Researcher: An arginine on a loop of the target faces a glutamate of our antibody Fv. The target is a DUF6455 domain-containing protein from Donghicola, possibly just one domain of it.

Target sequence: MSVSERYDHHAKLVANMADTLGVDLLERMQRGELDGEDLRQMVHKCTGCTSPCDCANWLDANAQGSEVAPSYCRNADTFEQMKG

Starting antibody: VH: QVQLQQSGAELMKPGASVKISCKSTGYNITDGAMEWIKQRPGHGLEWIGEISPFNDFSNYNEKFKGKATFTADTSSNTAYMQLSSLTFEDSAVYYCARRDWDDDYVPMAYWGQGTSVTVSS VL: DIVMTQSPSSLSASLGGRVTITCKASQDIGKKLGWYQHRPGKGPRLLIHYGDKLQPGIPSRFSGGGSGRDYSFNISNLEPEDIATYYCLQHYKIYTFGGGTKLEIK

Computed backbone of the complex, before any changes:
């Protein structure tokens, strides 16, 4: 997997996780609550994840939604802050 | 054939800084994370942190923030760890180890030979 | 943070014998656990990944098991080369090594 492909893969994981947790990243960006650098940092954190395969499987299993991210998610605290 | 070759032993004085290298052959360092591990005599193995060379992103164990700094040179396929403000407690063997991006189930599988740092007045 | 409690801290066994080492995690780690052999003067060597999967080139006299929070590691038919310190490592959430087990052969 190329460097570009890896970054895009993890950007999708971050976006899918947000959707699953009920966090609207685009709306937050439009409101000025999240900027492009914040999003880039979330994706960088995600690229270091030790469980990307488990994450993808978890997202498939929880397509209907979830209140919390998996505990291994490096963005779990960030998503929790966004929820409330 | 993946190999990690670390720089040689260092004898240092308190307050100095040291930079340890970890040169990779048989794989591109942008294809995984480089982990750094400390072993003091009698203290087992302790994770210091990691660098993701493809985006130059480092994640540190909180205990080592301010002590360790990671860099990487992708053109030479080499990762580095600098230890600052050395004390006697920094005397240890330091390892680099490689983690692949693409496998959740296999942890650090390839390790360097270790670099001994001795801090002595 | 996930705490890994490894037992025993040291043990002594006879050649040809069998030993068991355990690691208990402070939470379920989904078998994201490796076992390492560390001989003095060398880098650690990964023996087992995902709780019970033997690494290529590692003799079958090494084995692992367990799930959830409780994991075990066994060496049968002990050989002199097995003198080492053994560590578990969880990699479910960042990394935590167990405290290690120093194996001596008498």
């Amino acid at each position: 997997m190329s460097v570009s492909e890896r970054y895009d893969h993890h950007a999708k994981l971050v976006a899918n996780m947000a959707d699953t947790l009920g966090v609207d990243l685009l709306e937050r960006m439009q409101r000025g609550e999240l900027d492009g650098e914040d999003l880039r940092q979330m994706v960088h954190k995600c690229t270091g994840c030790t469980s990307p395969c488990d994450c993808a499987n978890w997202l498939d299993a929880n397509a209907q939604g979830s209140e919390v991210a998996p505990s291994y998610c490096r963005n779990a605290d960030t998503f929790e802050q966004m929820k409330g | 054939q993946v190999q990690l070759q670390q720089s040689g032993a260092e004898l240092m004085k308190p307050g100095a800084s040291v930079k340890i290298s970890c040169k990779s052959t048989g794989y591109n360092i942008t294809d995984g994370a480089m982990e750094w591990i400390k072993q003091r005599p009698g203290h087992g193995l302790e994770w210091i942190g990691e660098i993701s060379p493809f985006n130059d992103f480092s994640n540190y164990n909180e205990k080592f923030k301010g002590k360790a700094t990671f860099t990487a040179d992708t053109s030479s396929n080499t990762a580095y760890m600098q230890l600052s403000s050395l004390t006697f407690e920094d005397s240890a063997v330091y390892y680099c180890a490689r983690r692949d991006w693409d496998d959740d189930y296999v942890p650090m599988a390839y390790w360097g030979q270790g670099t001994s740092v001795t801090v002595s007045s | 943070d996930i705490v890994m409690t490894q037992s025993p801290s040291s043990l002594s066994a006879s050649l040809g014998g069998r030993v068991t080492i355990t690691c208990k995690a402070s939470q379920d780690i989904g078998k994201k656990l490796g076992w390492y052999q560390h001989r003095p003067g060398k880098g650690p060597r990964l023996l087992i990944h995902y709780g019970d999967k033997l690494q290529p080139g590692i003799p079958s006299r090494f084995s692992g098991g367990g799930s959830g929070r409780d994991y075990s590691f066994n060496i049968s038919n002990l050989e002199p080369e097995d003198i080492a310190t053994y560590y578990c490592l969880q990699h479910y959430k960042i990394y935590t090594f167990g405290g290690g087990t120093k194996l001596e052969i008498k």

Modeller: Every structure and binding outcome here is computed, with no experiment behind it. Numbering is sequential along each chain. Antibody residues are marked heavy or light, and the rest are the target's.

Researcher: Heavy R99, in CDR-H3, hydrogen-bonds to the target's G48 backbone and rests on T50, near the like-charged R74. In which direction does heavy R99->K push binding?

Modeller: Downward, by prediction. The mutant has no reliable bound arrangement. Lysine keeps the charge, so arginine's longer reach or flat hydrogen-bonding head may be what matters.

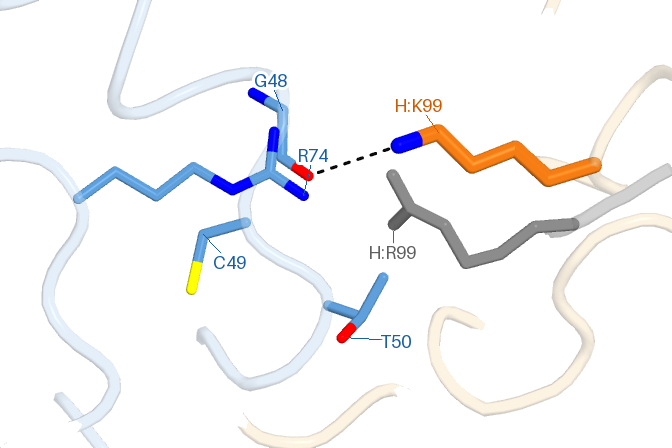
Heavy R99->K near G48, T50 and R74, with the old side chain gray, the new one orange and target residues blue. Dashes in these pictures mark polar contacts in a single prediction; some don't hold up in repeat predictions, and the text doesn't count them.

Researcher: Heavy D104 lies against P52 and C53, hydrogen-bonding to the C53 backbone. Light Y92 hydrogen-bonds to S71 and touches Y72. Is heavy D104->L + light Y92->F expected to increase affinity?

Modeller: No; a decrease is expected. The new contacts are uncertain. Both swaps remove polar groups, and either could be responsible.

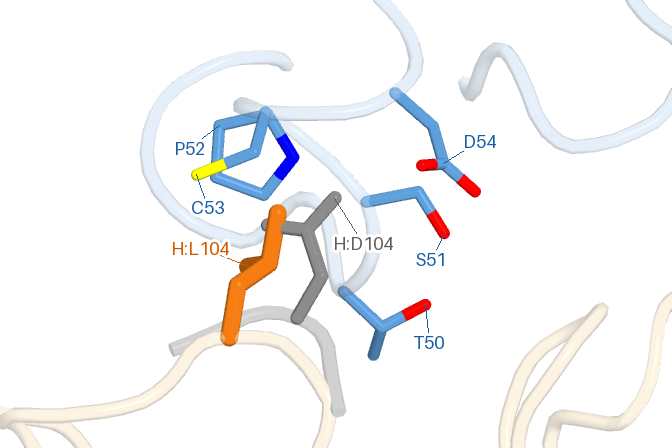
Heavy D104->L, overlaid on the earlier pose, beside target P52 and C53.

Researcher: Heavy E50, in CDR-H2, forms a salt bridge with R74. What's the verdict on heavy E50->Y?

Modeller: Unfavourable, with weaker predicted binding and no dependable pose. Tyrosine probably gives up the charge pairing while adding bulk.

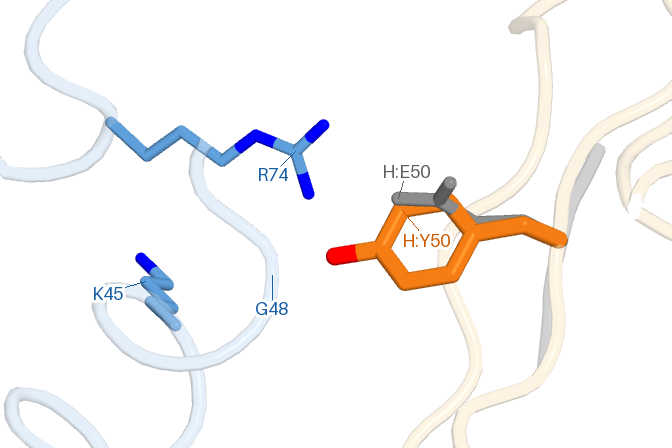
Heavy E50->Y, overlaid on the earlier pose, near target K45, G48 and R74.

Researcher: Heavy F54 touches V3, and heavy R99 meets G48 and T50. Would heavy F54->Y + heavy R99->S hurt how the antibody sticks?

Modeller: Yes, it's predicted to hurt, and the placement is unclear. Serine, like lysine, may fail to replace arginine's contacts, though the other swap could contribute.

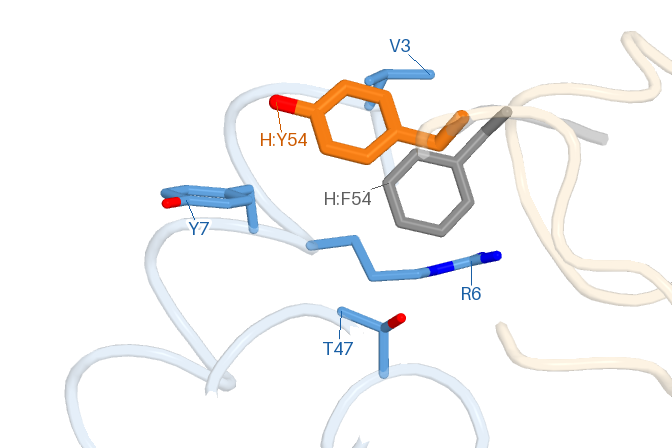
Heavy F54->Y near target V3, R6 and Y7.

Researcher: Would you expect heavy D104->P alone, at the CDR-H3 contact with P52 and C53, to destabilise the complex?

Modeller: Yes, the modelled complex is likely destabilised, so the starting design remains the incumbent. No trustworthy pose emerges. Neither proline nor leucine offers aspartate's polar side chain, and proline may also distort the loop.

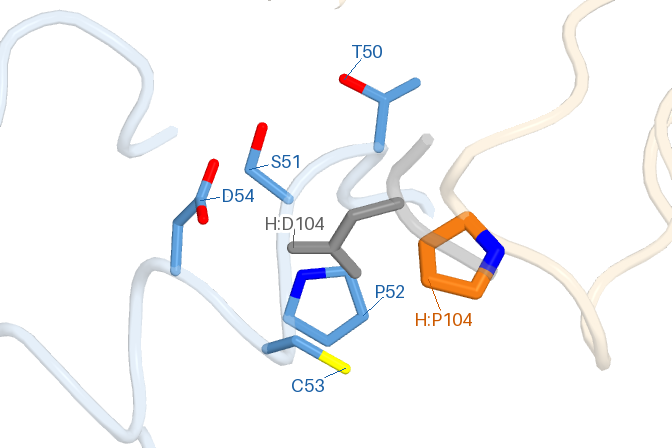
Heavy D104->P beside target P52, C53 and D54.

Researcher: Heavy N55, in CDR-H2, touches and hydrogen-bonds to H44. Light Y92, in CDR-L3, meets S71 and Y72. Which way does heavy N55->Y + light Y92->H push binding?

Modeller: Sharply upward in the prediction, making this the incumbent. Heavy Y55 nestles against V3, Y7, H44 and T47 and hydrogen-bonds to the V3 backbone. Light H92 still touches Y72, and its backbone hydrogen-bonds to T50 and S51. Tyrosine plausibly fills space between helices, while the smaller histidine may let its loop settle. The credit can't be divided.

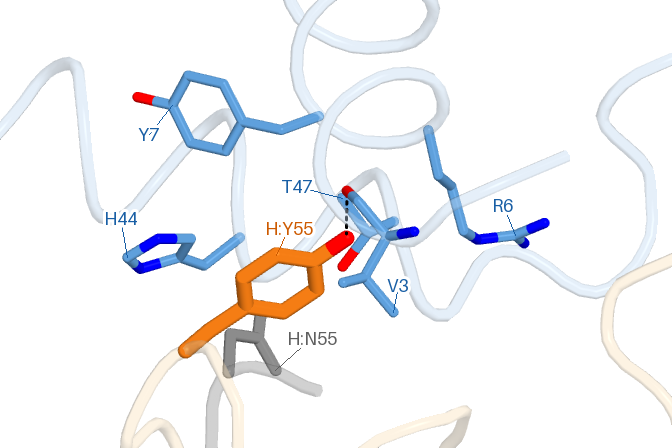
Heavy N55->Y among target V3, Y7, H44 and T47.

Researcher: Heavy E50 pairs with R74, and light H92 now meets T50, S51 and Y72. Is heavy E50->T + light H92->Q expected to raise affinity?

Modeller: No; a large decrease is expected, with no convincing bound geometry. Losing the salt bridge is a plausible cause, but glutamine also removes the ring beside Y72.

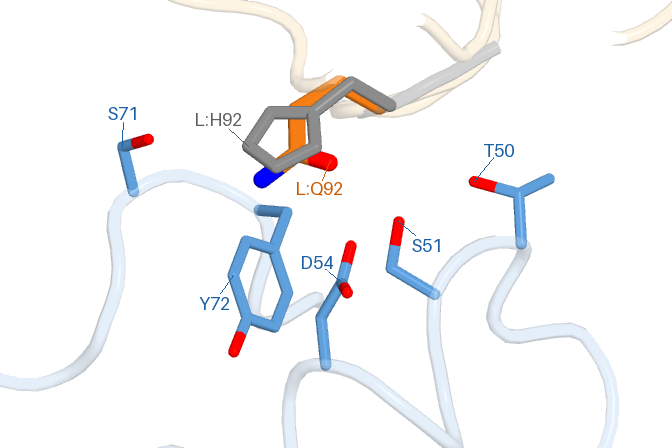
Light H92->Q, overlaid on the earlier pose, near target T50, S51 and Y72.

Researcher: Heavy F57 lies along a target helix at Q41, H44 and K45. What's the verdict on heavy F57->L?

Modeller: Unfavourable: computed binding weakens. Leucine touches R40 and H44, and despite new polar contacts elsewhere, heavy Y55 comes away from H44 and T47. The broad ring probably helps seat CDR-H2 on the helix.

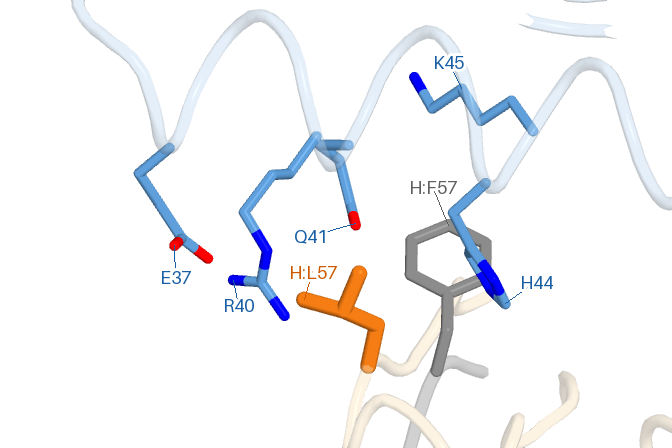
Heavy F57->L beside target R40, Q41, H44 and K45.

Researcher: Light K93 leans on S71 and Y72. Would light K93->H hurt binding?

Modeller: No, it's predicted to help, actually, and it joins the incumbent. Histidine hydrogen-bonds to the S71 and Y72 backbones and sits against Y72 and R74. A compact, mostly neutral ring may suit the neighbourhood of R74 better than a positive lysine. Other contacts shift too: heavy D104 gains a salt bridge with R6 and loses its hydrogen bond to C53.

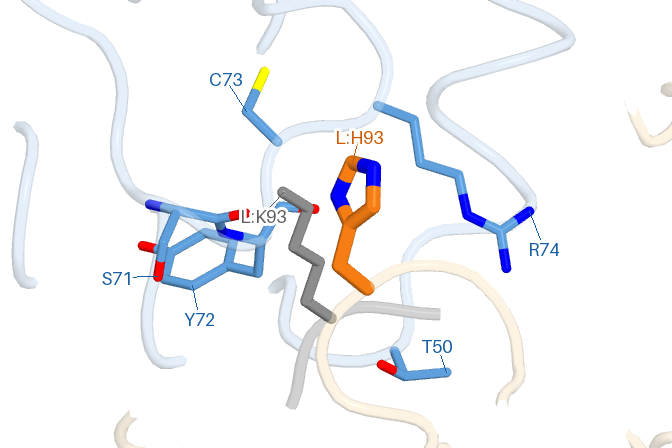
Light K93->H beside target S71, Y72 and R74.

Researcher: Heavy F54 touches V3, while heavy W101, in CDR-H3, covers V3 and R6. Would you expect heavy F54->Y + heavy W101->E to destabilise the complex?

Modeller: Yes, lower stability is predicted. Tyrosine keeps the V3 contact, but glutamate finds no lasting partner, even in the positive R6. That suggests the cost is tryptophan's lost surface, although neither swap is tested alone.

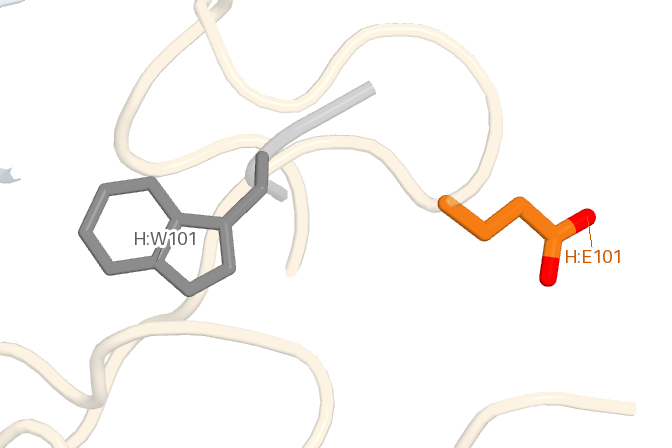
Heavy W101->E, with the old binder overlaid on the new pose and no target residue close enough to draw.

Researcher: Heavy Y105 only grazes C53 and D54 in the incumbent. In which direction does heavy Y105->W push binding?

Modeller: Steeply downward, as modelled. Tryptophan rests on T50 instead. The contacts don't explain so large a drop, though the bigger ring may fit CDR-H3 poorly.

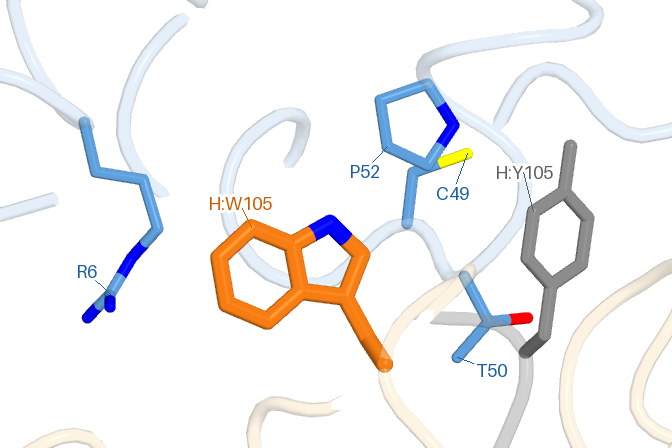
Heavy Y105->W near target T50 and P52, with the old binder overlaid on the new pose.

Researcher: Light Y95 just brushes T50 and R74. Is light Y95->A expected to increase affinity?

Modeller: No; a large decrease is expected. Alanine makes no persistent target contact, though light H93 gains a hydrogen bond to the C73 backbone. Direct contacts explain little here; the tyrosine may brace CDR-L3 or the junction between heavy and light chains.

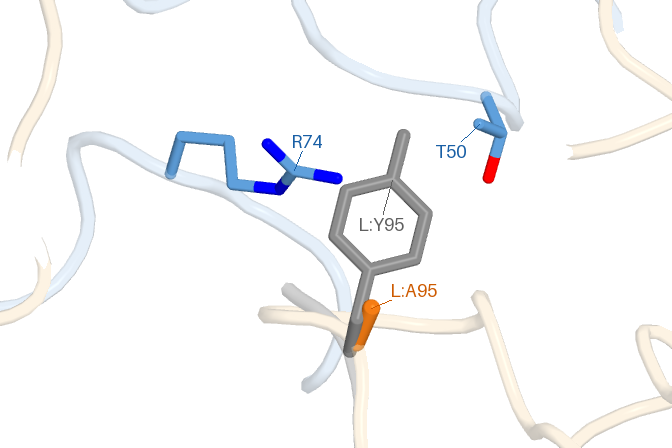
Light Y95->A near target T50 and R74.

Researcher: The backbone of light H91 hydrogen-bonds to T50, and light I94 touches R74. What's the verdict on light H91->Y + light I94->L?

Modeller: Favourable: predicted binding improves, and both swaps enter the incumbent. Light Y91 keeps the backbone bond and adds packing against T50, light L94 stays on R74, and light H92 gains a hydrogen bond to the Y72 backbone. A snugger loop seems likely, but either swap could be responsible.

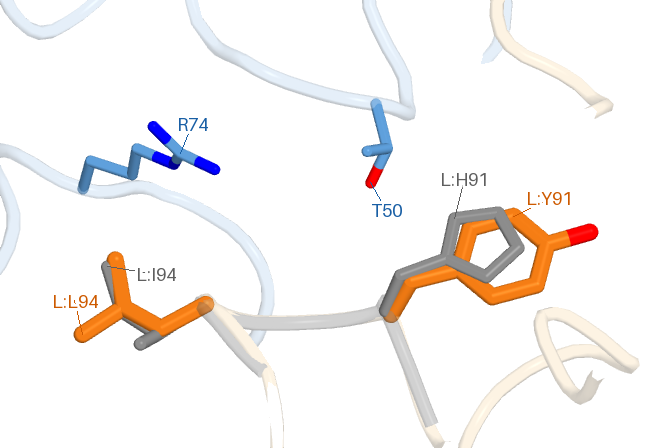
Light H91->Y + light I94->L beside target T50 and R74.

Researcher: Heavy E50 still has its salt bridge to R74. Would heavy E50->H hurt how the antibody sticks?

Modeller: Yes, it's predicted to hurt badly, and no pose is dependable. Histidine, like tyrosine and threonine, lacks the negative charge that R74 appears to need opposite it.

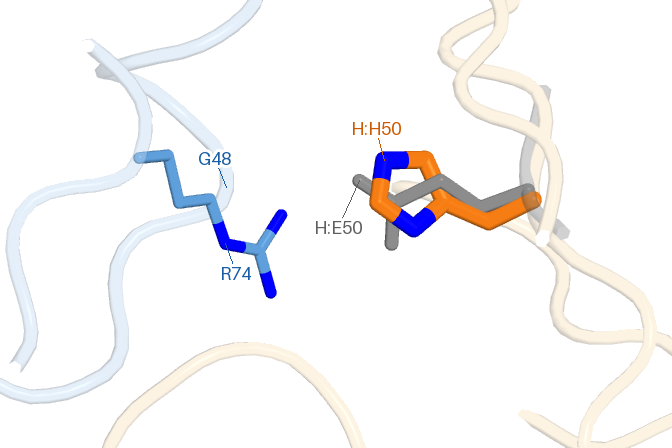
Heavy E50->H, overlaid on the earlier pose, near target G48 and R74.

Researcher: Heavy N59 skims K45 and R74, and light L94 lies against R74. Would you expect heavy N59->G + light L94->N to destabilise the complex?

Modeller: Yes, strong destabilisation is predicted. Glycine has no sustained target contact, and light N94 hydrogen-bonds to R74 instead of packing against it. That may be a poor trade, or glycine may loosen CDR-H2; this mutant can't separate the two.

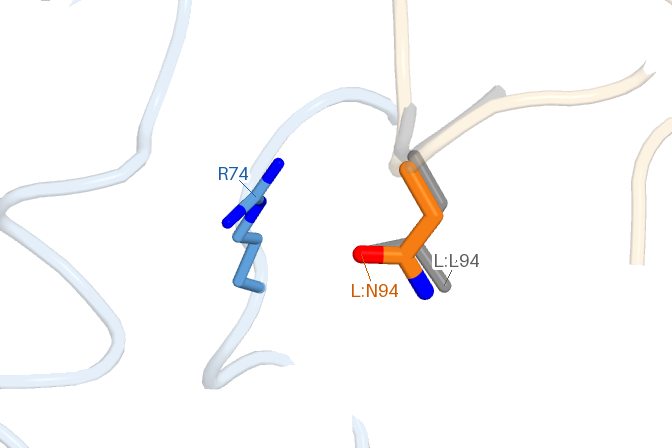
Light L94->N beside target R74.

Researcher: Which design comes out best overall?

Modeller: The one carrying heavy N55->Y + light H91->Y + light Y92->H + light K93->H + light I94->L. It is predicted to bind far better than the start, with a confidently modelled interface.

Its sequence: VH: QVQLQQSGAELMKPGASVKISCKSTGYNITDGAMEWIKQRPGHGLEWIGEISPFYDFSNYNEKFKGKATFTADTSSNTAYMQLSSLTFEDSAVYYCARRDWDDDYVPMAYWGQGTSVTVSS VL: DIVMTQSPSSLSASLGGRVTITCKASQDIGKKLGWYQHRPGKGPRLLIHYGDKLQPGIPSRFSGGGSGRDYSFNISNLEPEDIATYYCLQYHHLYTFGGGTKLEIK

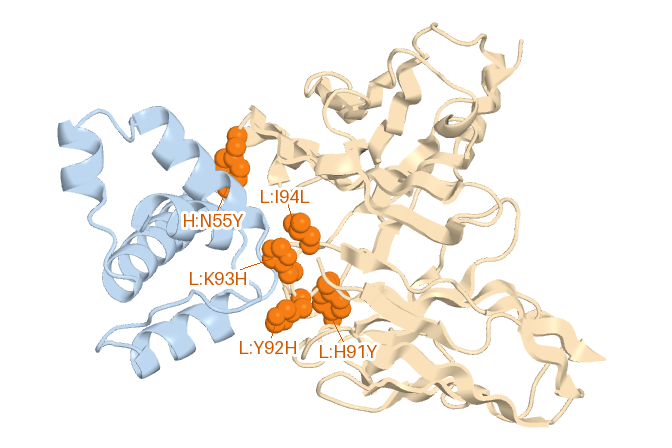
The final complex, with the target pale blue, the binder pale orange and side chains that differ from the start as orange spheres.

Researcher: What does this target want from a binder?

Modeller: Around R74, the predictions favour glutamate at heavy 50 for the salt bridge and a nonpolar side chain at light 94. Along S71 and Y72, they favour histidine at light 93 and, on evidence from paired swaps, at light 92. Around T50, they favour arginine at heavy 99, aspartate at heavy 104, which also reaches R6, and tyrosine at light 91, again from a paired swap.

On the helices bearing V3, R6 and H44, they favour aromatic cover: phenylalanine at heavy 54 and 57, tyrosine at heavy 55 and tryptophan at heavy 101, though only heavy 57 is tested alone.

They argue against removing the heavy chain's interface charges, trading arginine for lysine at heavy 99, or stripping rings from the helical face. They also favour leaving heavy Y105 and light Y95 in place, since a residue with little target contact is not necessarily free to change.